A helical minibinder against peroxynitrite isomerase

The surface this minibinder covers on peroxynitrite isomerase, from Actinomycetes, is made mostly of beta strands, with nonpolar side chains lying among polar and charged ones. The binder, 64 residues long, meets it with its first and third helices and nearby loops.

The target sequence: MNIDIEVPEGLDPQLTALGWMVGSWEGTGNGTDHDGRDFEFEQRIQFWPGGGPYMYYLAQAFELDADGKPGAMLDMETGFWRPRPDASLEVTLTNSGGWTEVLVGKIQITRIDLRSDAVMRTESASVEHSAGQRLYGKVEGDLMYALDRATTQHELRPHMWARLKRV

The starting binder: GGEPVSQREFMRILKALFEFVISDEPPDMAELEQTKKDMQEAVANSSKVQPTLVKFAEELLKLV

The predicted pose of the binder on its target:
Amino acid sequence: MNIDIEVPEGLDPQLTALGWMVGSWEGTGNGTDHDGRDFEFEQRIQFWPGGGPYMYYLAQAFELDADGKPGAMLDMETGFWRPRPDASLEVTLTNSGGWTEVLVGKIQITRIDLRSDAVMRTESASVEHSAGQRLYGKVEGDLMYALDRATTQHELRPHMWARLKRV
Amino acid sequence: GGEPVSQREFMRILKALFEFVISDEPPDMAELEQTKKDMQEAVANSSKVQPTLVKFAEELLKLV
Repeated sequence: MNIDIEVPEGLDPQLTALGWMVGSWEGTGNGTDHDGRDFEFEQRIQFWPGGGPYMYYLAQAFELDADGKPGAMLDMETGFWRPRPDASLEVTLTNSGGWTEVLVGKIQITRIDLRSDAVMRTESASVEHSAGQRLYGKVEGDLMYALDRATTQHELRPHMWARLKRV
Repeated sequence: GGEPVSQREFMRILKALFEFVISDEPPDMAELEQTKKDMQEAVANSSKVQPTLVKFAEELLKLV
């Protein structure tokens, strides 16, 4: 079993294309924030099916300090990945920085492309996140991704990228 | 040339390389070799590029 809880029923047939992602992933990555400051982080990502044509998603990133130890939580986000029979993909998520985001995209075997369809922010959001673009893939058994972010003051540019091992 | 690569151009090449890295399809070898060469040149001329992007590019070059 690749997750902490038992699946209440077998994998929904529409989740087959994302079945390789089910479970828990951990690793490190690098990024740059909206002010141009570079950072390194440790991240945990979990996917698990909920018994229908969606899977639950949770990602937790912890900024690494100068000694390479996990410190304060950088952010976390959670939501649902909703594959469609035509290999399109819908993602709905909420981020601890104070925004919610709908992403749309497609699945090409293990390559996954996503881009924002809509972003809504609270007034006190930690950054004026306006759009995202994500690429995910399976590389030598590992989950790799690159996440680009736009804000109201900057066009899309690299924000976070990582390589995570299944745990 | 040997002119410093802009961050925008570096990111364009980096994305192209990453797409090769995550692809399940066999690559067009001519396109892959050109992208590797472009990325290697961009890394060599990366004085205007954030260091973490250069690090990512170097990691990707090891995978192709």

All the structures and binding effects here come from computation, and none has been measured in a laboratory. Each mutant is built from the best design so far, the baseline, and compared with it. Replacements are always in the binder.

We begin with M to R at position 11 and L to F at position 63, which flags predicted affinity as sharply down. In the first helix, M11 packs on the target's R157 and P158, whereas arginine keeps P158 and hydrogen-bonds to the backbone of L156. In the third helix, F63 leaves the target's M144 for V139, E140 and R163. Either change could be responsible, and neither is kept.

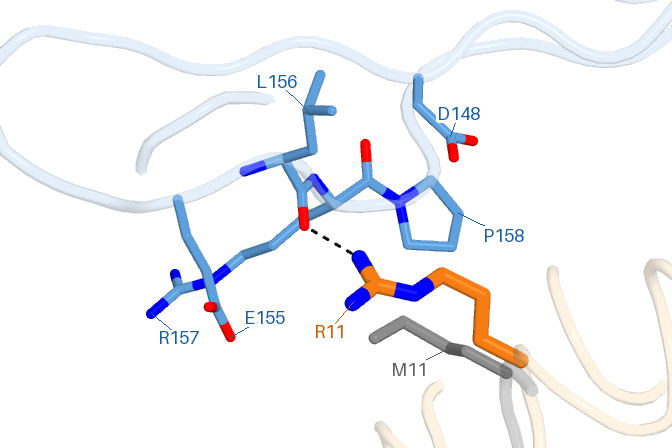
M to R at position 11 near the target's L156, R157 and P158, with the old side chain gray, the new one orange and target residues blue. Each close-up shows one of several predicted models, with close polar atoms joined by dashes; the discussion ignores those that don't recur across predictions.

The variant with K to I at position 15, L to K at position 53 and L to K at position 60 is predicted to bind far less tightly. No reliable pose emerges. In the baseline, K15 hydrogen-bonds to the target's Q133, L53 rests on its P158 and W161, and L60 grazes its M144. Putting charges beside those nonpolar residues is a plausible cause.

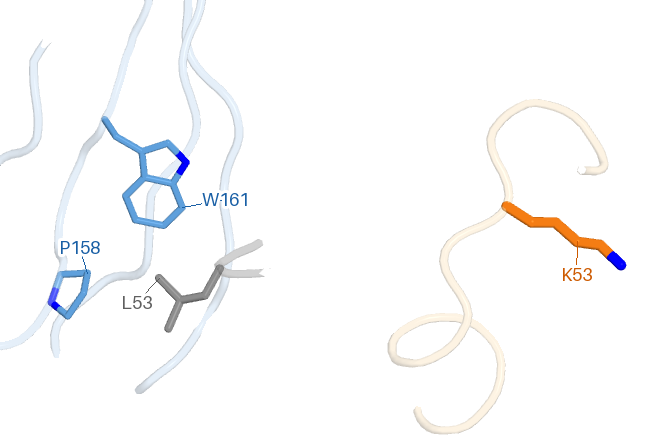
L to K at position 53, laid onto the earlier pose, with the target's P158 and W161.

With F to Q at position 18 and L to E at position 53, modelled binding weakens greatly. Again the binder cannot be placed with confidence. F18 normally sits against the target's L135, M144, Y145 and A146, and L53 against its P158 and W161. Polar side chains there would probably lose water without finding good partners.

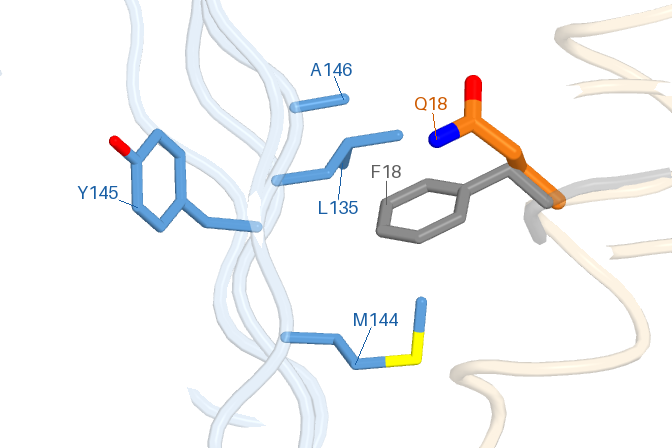
F to Q at position 18, laid onto the earlier pose, with the target's L135, M144, Y145 and A146.

Q to A at position 50 plus L to F at position 53 is predicted to enhance affinity. The loop gives up hydrogen bonds to the target's T32, G36 and D38, while F53 packs on its N30 and W161. The pose shifts, bringing the binder's M11, L14 and K15 onto W161 too. Covering that large ring may outweigh the lost bonds. This pair becomes the baseline.

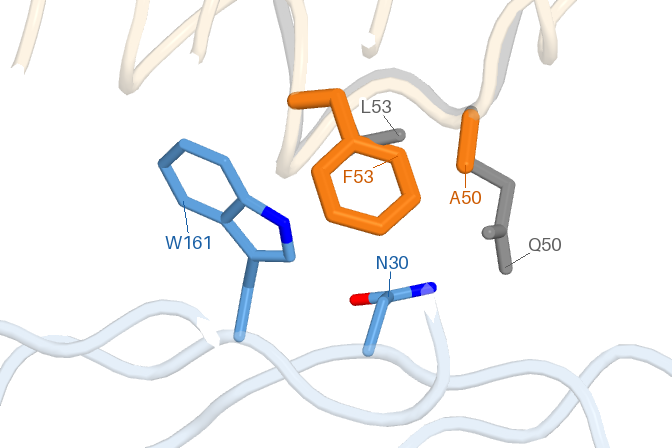
L to F at position 53 and Q to A at position 50 by the target's N30 and W161, with the old binder laid onto the new pose.

For L to I at position 14 and E to R at position 59, predicted affinity drops steeply. L14 touches the target's W161, but isoleucine makes no steady contact. E59 forms a salt bridge with the target's R163, where arginine brings a like charge instead. Lost packing and local repulsion could both contribute, and the baseline stands.

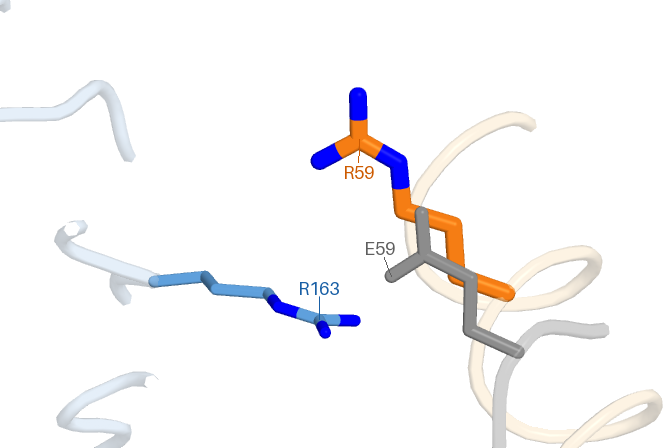
E to R at position 59 beside the target's R163.

The mutant carrying M to Y at position 11 and L to W at position 60 is expected to bind much less tightly. Tyrosine keeps the target's P158 but loses W161. Tryptophan trades the target's V139 for W161 while staying on M144, and the binder's F56 comes off M144. Flexible methionine may fit position 11 better than a rigid ring, though the two effects are entangled.

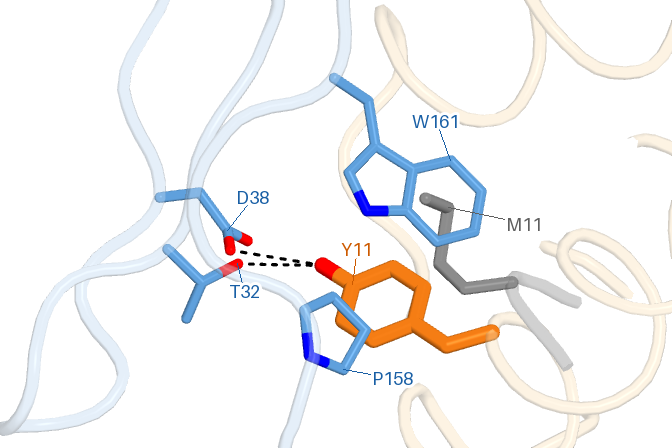
M to Y at position 11 with the target's T32, D38, P158 and W161.

When E to K at position 59 accompanies L to W at position 60, predicted binding stays about the same. Lysine gives up the target's R163 but hydrogen-bonds to T28 and N30 and forms a salt bridge with E40. W60 packs on the target's M144. A positive charge at 59 thus seems tolerable when it finds partners, and tryptophan's acceptance here casts suspicion on Y11 in the previous mutant. The baseline is unchanged.

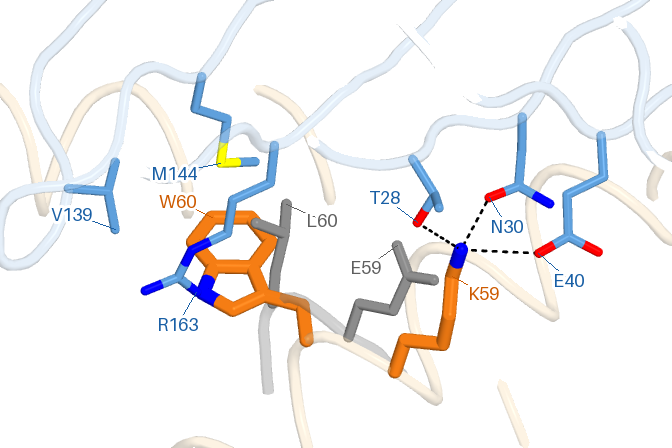
E to K at position 59 and L to W at position 60 among the target's T28, N30, E40, M144 and R163, with the old binder laid onto the new pose.

R to K at position 8, L to Y at position 60 and L to I at position 63 are together predicted to reduce affinity heavily. R8 lies near the target's like-charged R157, while lysine only brushes E155. Y60 swaps the target's V139 for W161, and I63 moves from E140 to V139. As in the Y11 mutant, the binder's F56 loses the target's M144 and A162, so disturbed packing may be involved.

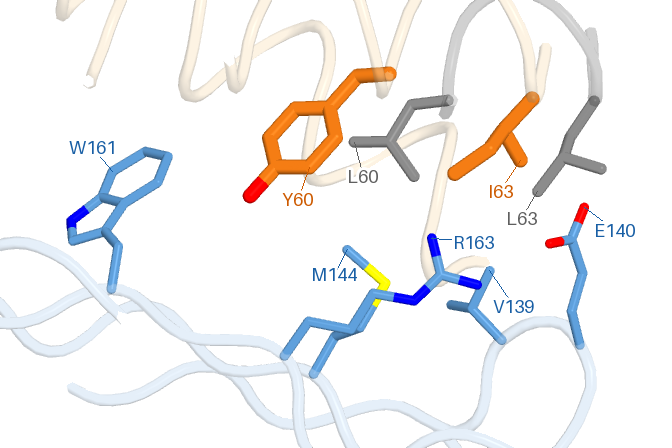
L to Y at position 60 and L to I at position 63 with the target's V139, E140, M144, W161 and R163.

D to P at position 24 with F to L at position 53 sends predicted affinity up. Proline adds the target's Q108 to the loop's contact with I109, and may also stiffen the loop. The restored leucine touches the target's N30 and W161, just as phenylalanine does. Elsewhere, the binder's Q7 and R8 gain contacts around the target's G31, T32 and D38. Credit cannot be divided, and both replacements enter the baseline.

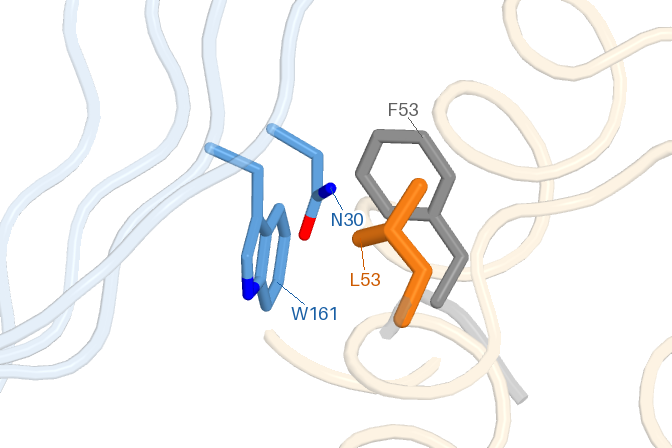
F to L at position 53 against the target's N30 and W161.

The variant with K to L at position 15 and F to V at position 18 should, by prediction, bind far more weakly. K15 had been packing on the target's L135 and A146 and forming a salt bridge with D148, while F18 spanned its nonpolar patch from L135 to W161. The binder now adopts a different pose, with both new residues by the target's T110. Losing the charge pair and shrinking the ring may leave too little to anchor the helix.

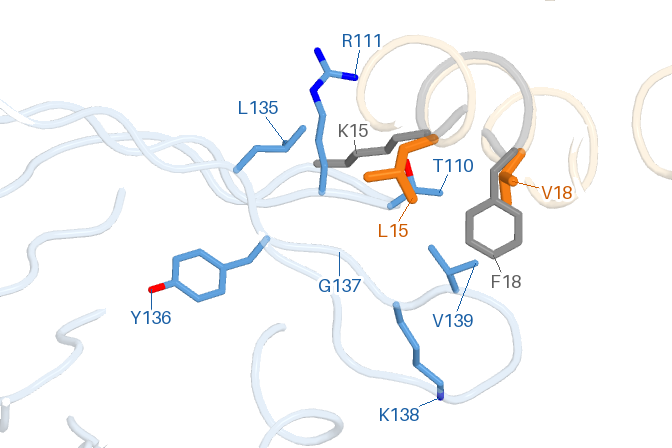
K to L at position 15 and F to V at position 18 near the target's T110, R111 and G137, with the old binder laid onto the new pose.

Apply Q to H at position 7 and K to H at position 15, and computed binding weakens. H7 stays by the target's G31 and D38, with its hydrogen bond moving from G31 to T32. H15 keeps the packing on the target's L135 and A146 but loses the salt bridge to D148. Histidine is shorter than lysine and mostly uncharged, which may explain the decline. Neither replacement is kept.

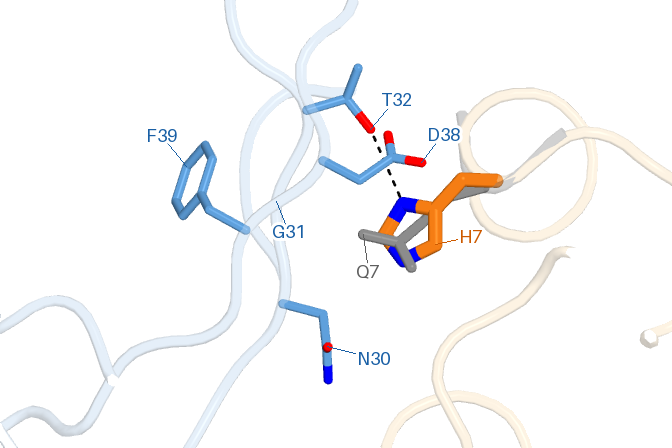
Q to H at position 7 with the target's N30, G31, T32 and D38.

E to K at position 19, F to D at position 56 and L to F at position 60 are classed together as affinity-enhancing in the model. K19 packs on the target's R111 as well as L135. Where F56 simply rested on the target's W161 and R163, aspartate hydrogen-bonds to the first and forms a salt bridge with the second. F60 adds the target's V139 to M144 and W161. Aspartate's matched partners are an appealing explanation, though unproven. All three join the baseline.

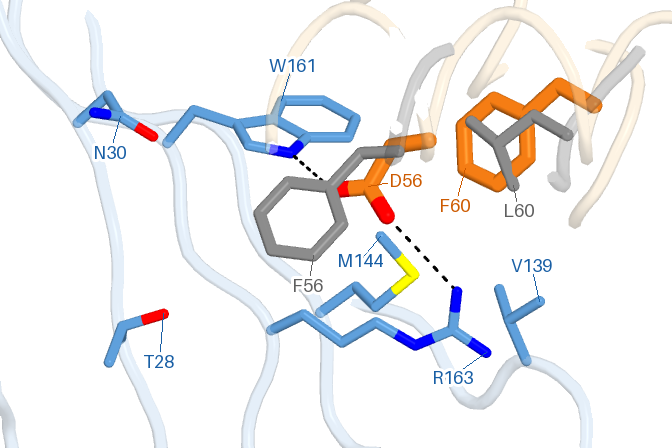
F to D at position 56 and L to F at position 60 with the target's V139, M144, W161 and R163.

For P to T at position 24 and A to Q at position 50, predicted affinity is flat. Threonine keeps the target's I109 but lets go of Q108, and glutamine rests on its N30 as alanine does. These loop positions appear to allow some variety, and the baseline stays.

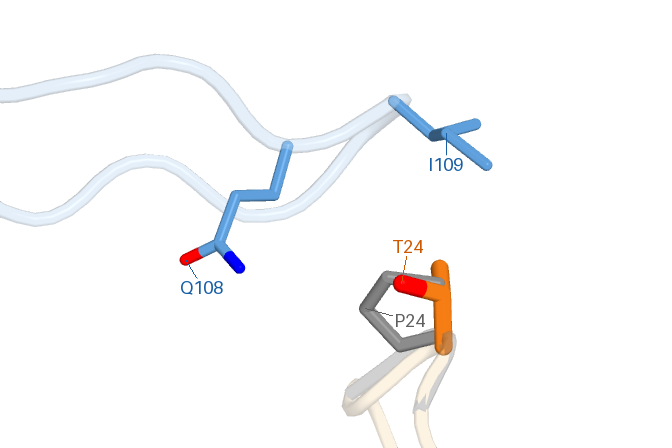
P to T at position 24 by the target's Q108 and I109.

The mutant with A to Q at position 50 and F to L at position 60 is expected to bind about as well as the baseline. Q50 again meets the target's N30, and leucine covers the same V139, M144 and W161 as phenylalanine, so a ring seems optional at 60. The binder's D56 loses its salt bridge, perhaps offset by added packing from M11 and F18. Nothing is carried forward.

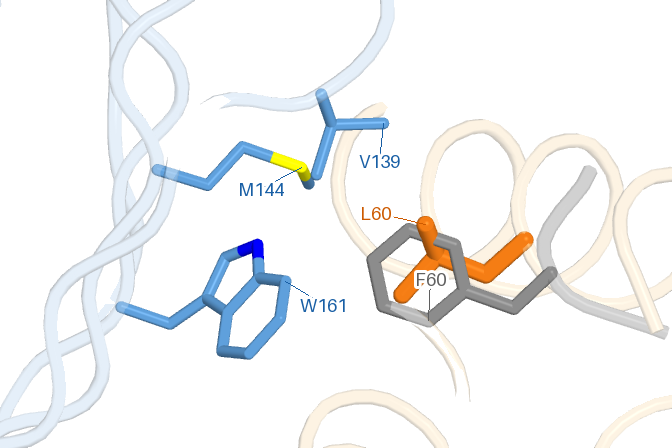
F to L at position 60 with the target's V139, M144 and W161.

With Q to N at position 7 and F to L at position 18, modelled binding is essentially unchanged. Asparagine keeps the target's D38 but loses the backbone hydrogen bond to G31. Leucine holds the target's L135 and W161 while releasing V139, M144 and Y145. The contacts do not explain why this costs so little, though leucine remains a sizeable nonpolar residue. The baseline holds.

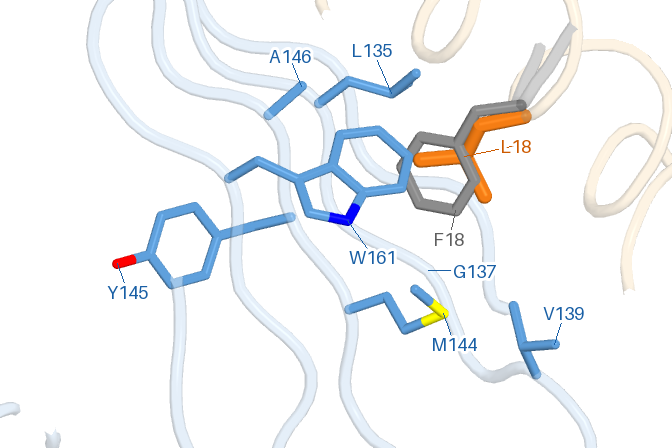
F to L at position 18 among the target's L135, V139, M144, Y145 and W161.

E to N at position 59 with F to N at position 60 is predicted to be strongly affinity-reducing. No dependable pose is found. The pair removes both the charge facing the target's R163 and the nonpolar cover over its V139, M144 and W161. Since lysine was tolerated at 59 earlier, the small polar residue at 60 is the likelier culprit.

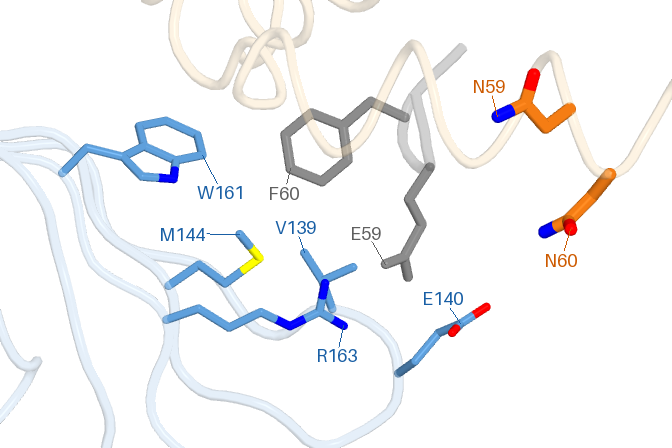
F to N at position 60 and E to N at position 59, laid onto the earlier pose, with the target's V139, E140, M144, W161 and R163.

The best design overall is therefore the baseline that introduced K19, D56 and F60, and it also carries P24 and A50, with position 53 back at its original leucine. It is predicted to bind far better than the start, with a confidently modelled interface.

Its sequence: GGEPVSQREFMRILKALFKFVISPEPPDMAELEQTKKDMQEAVANSSKVAPTLVKDAEEFLKLV

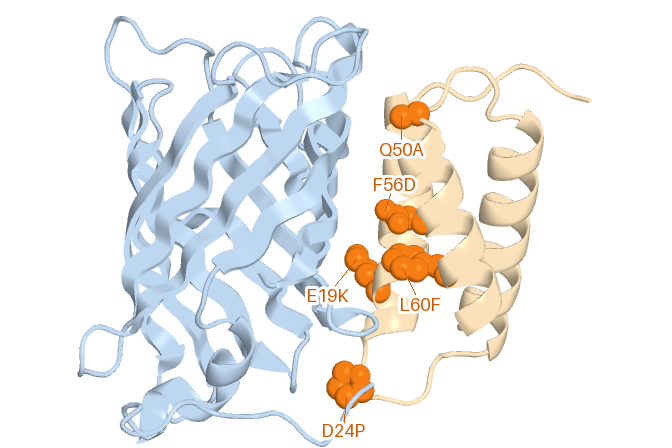
The whole final complex, with the target pale blue, the binder pale orange and side chains that differ from the start as orange spheres.

The predictions favor a binder that covers the target's W161, L135, V139 and M144 with nonpolar side chains. That means methionine at binder position 11, leucine at 14, isoleucine at 22, and phenylalanine or leucine at 18, 53 and 60. Around this core, they favor lysine at 15 for the target's D148, aspartate at 56 for its W161 and R163, and a residue at 59 that finds an opposite charge. Positions 7, 24 and 50 look more forgiving.

Since every mutant combines replacements, these preferences are inferences. The predictions argue against charges at 53, glutamine or valine at 18, asparagine at 60, arginine or tyrosine at 11, and giving up the lysine at 15.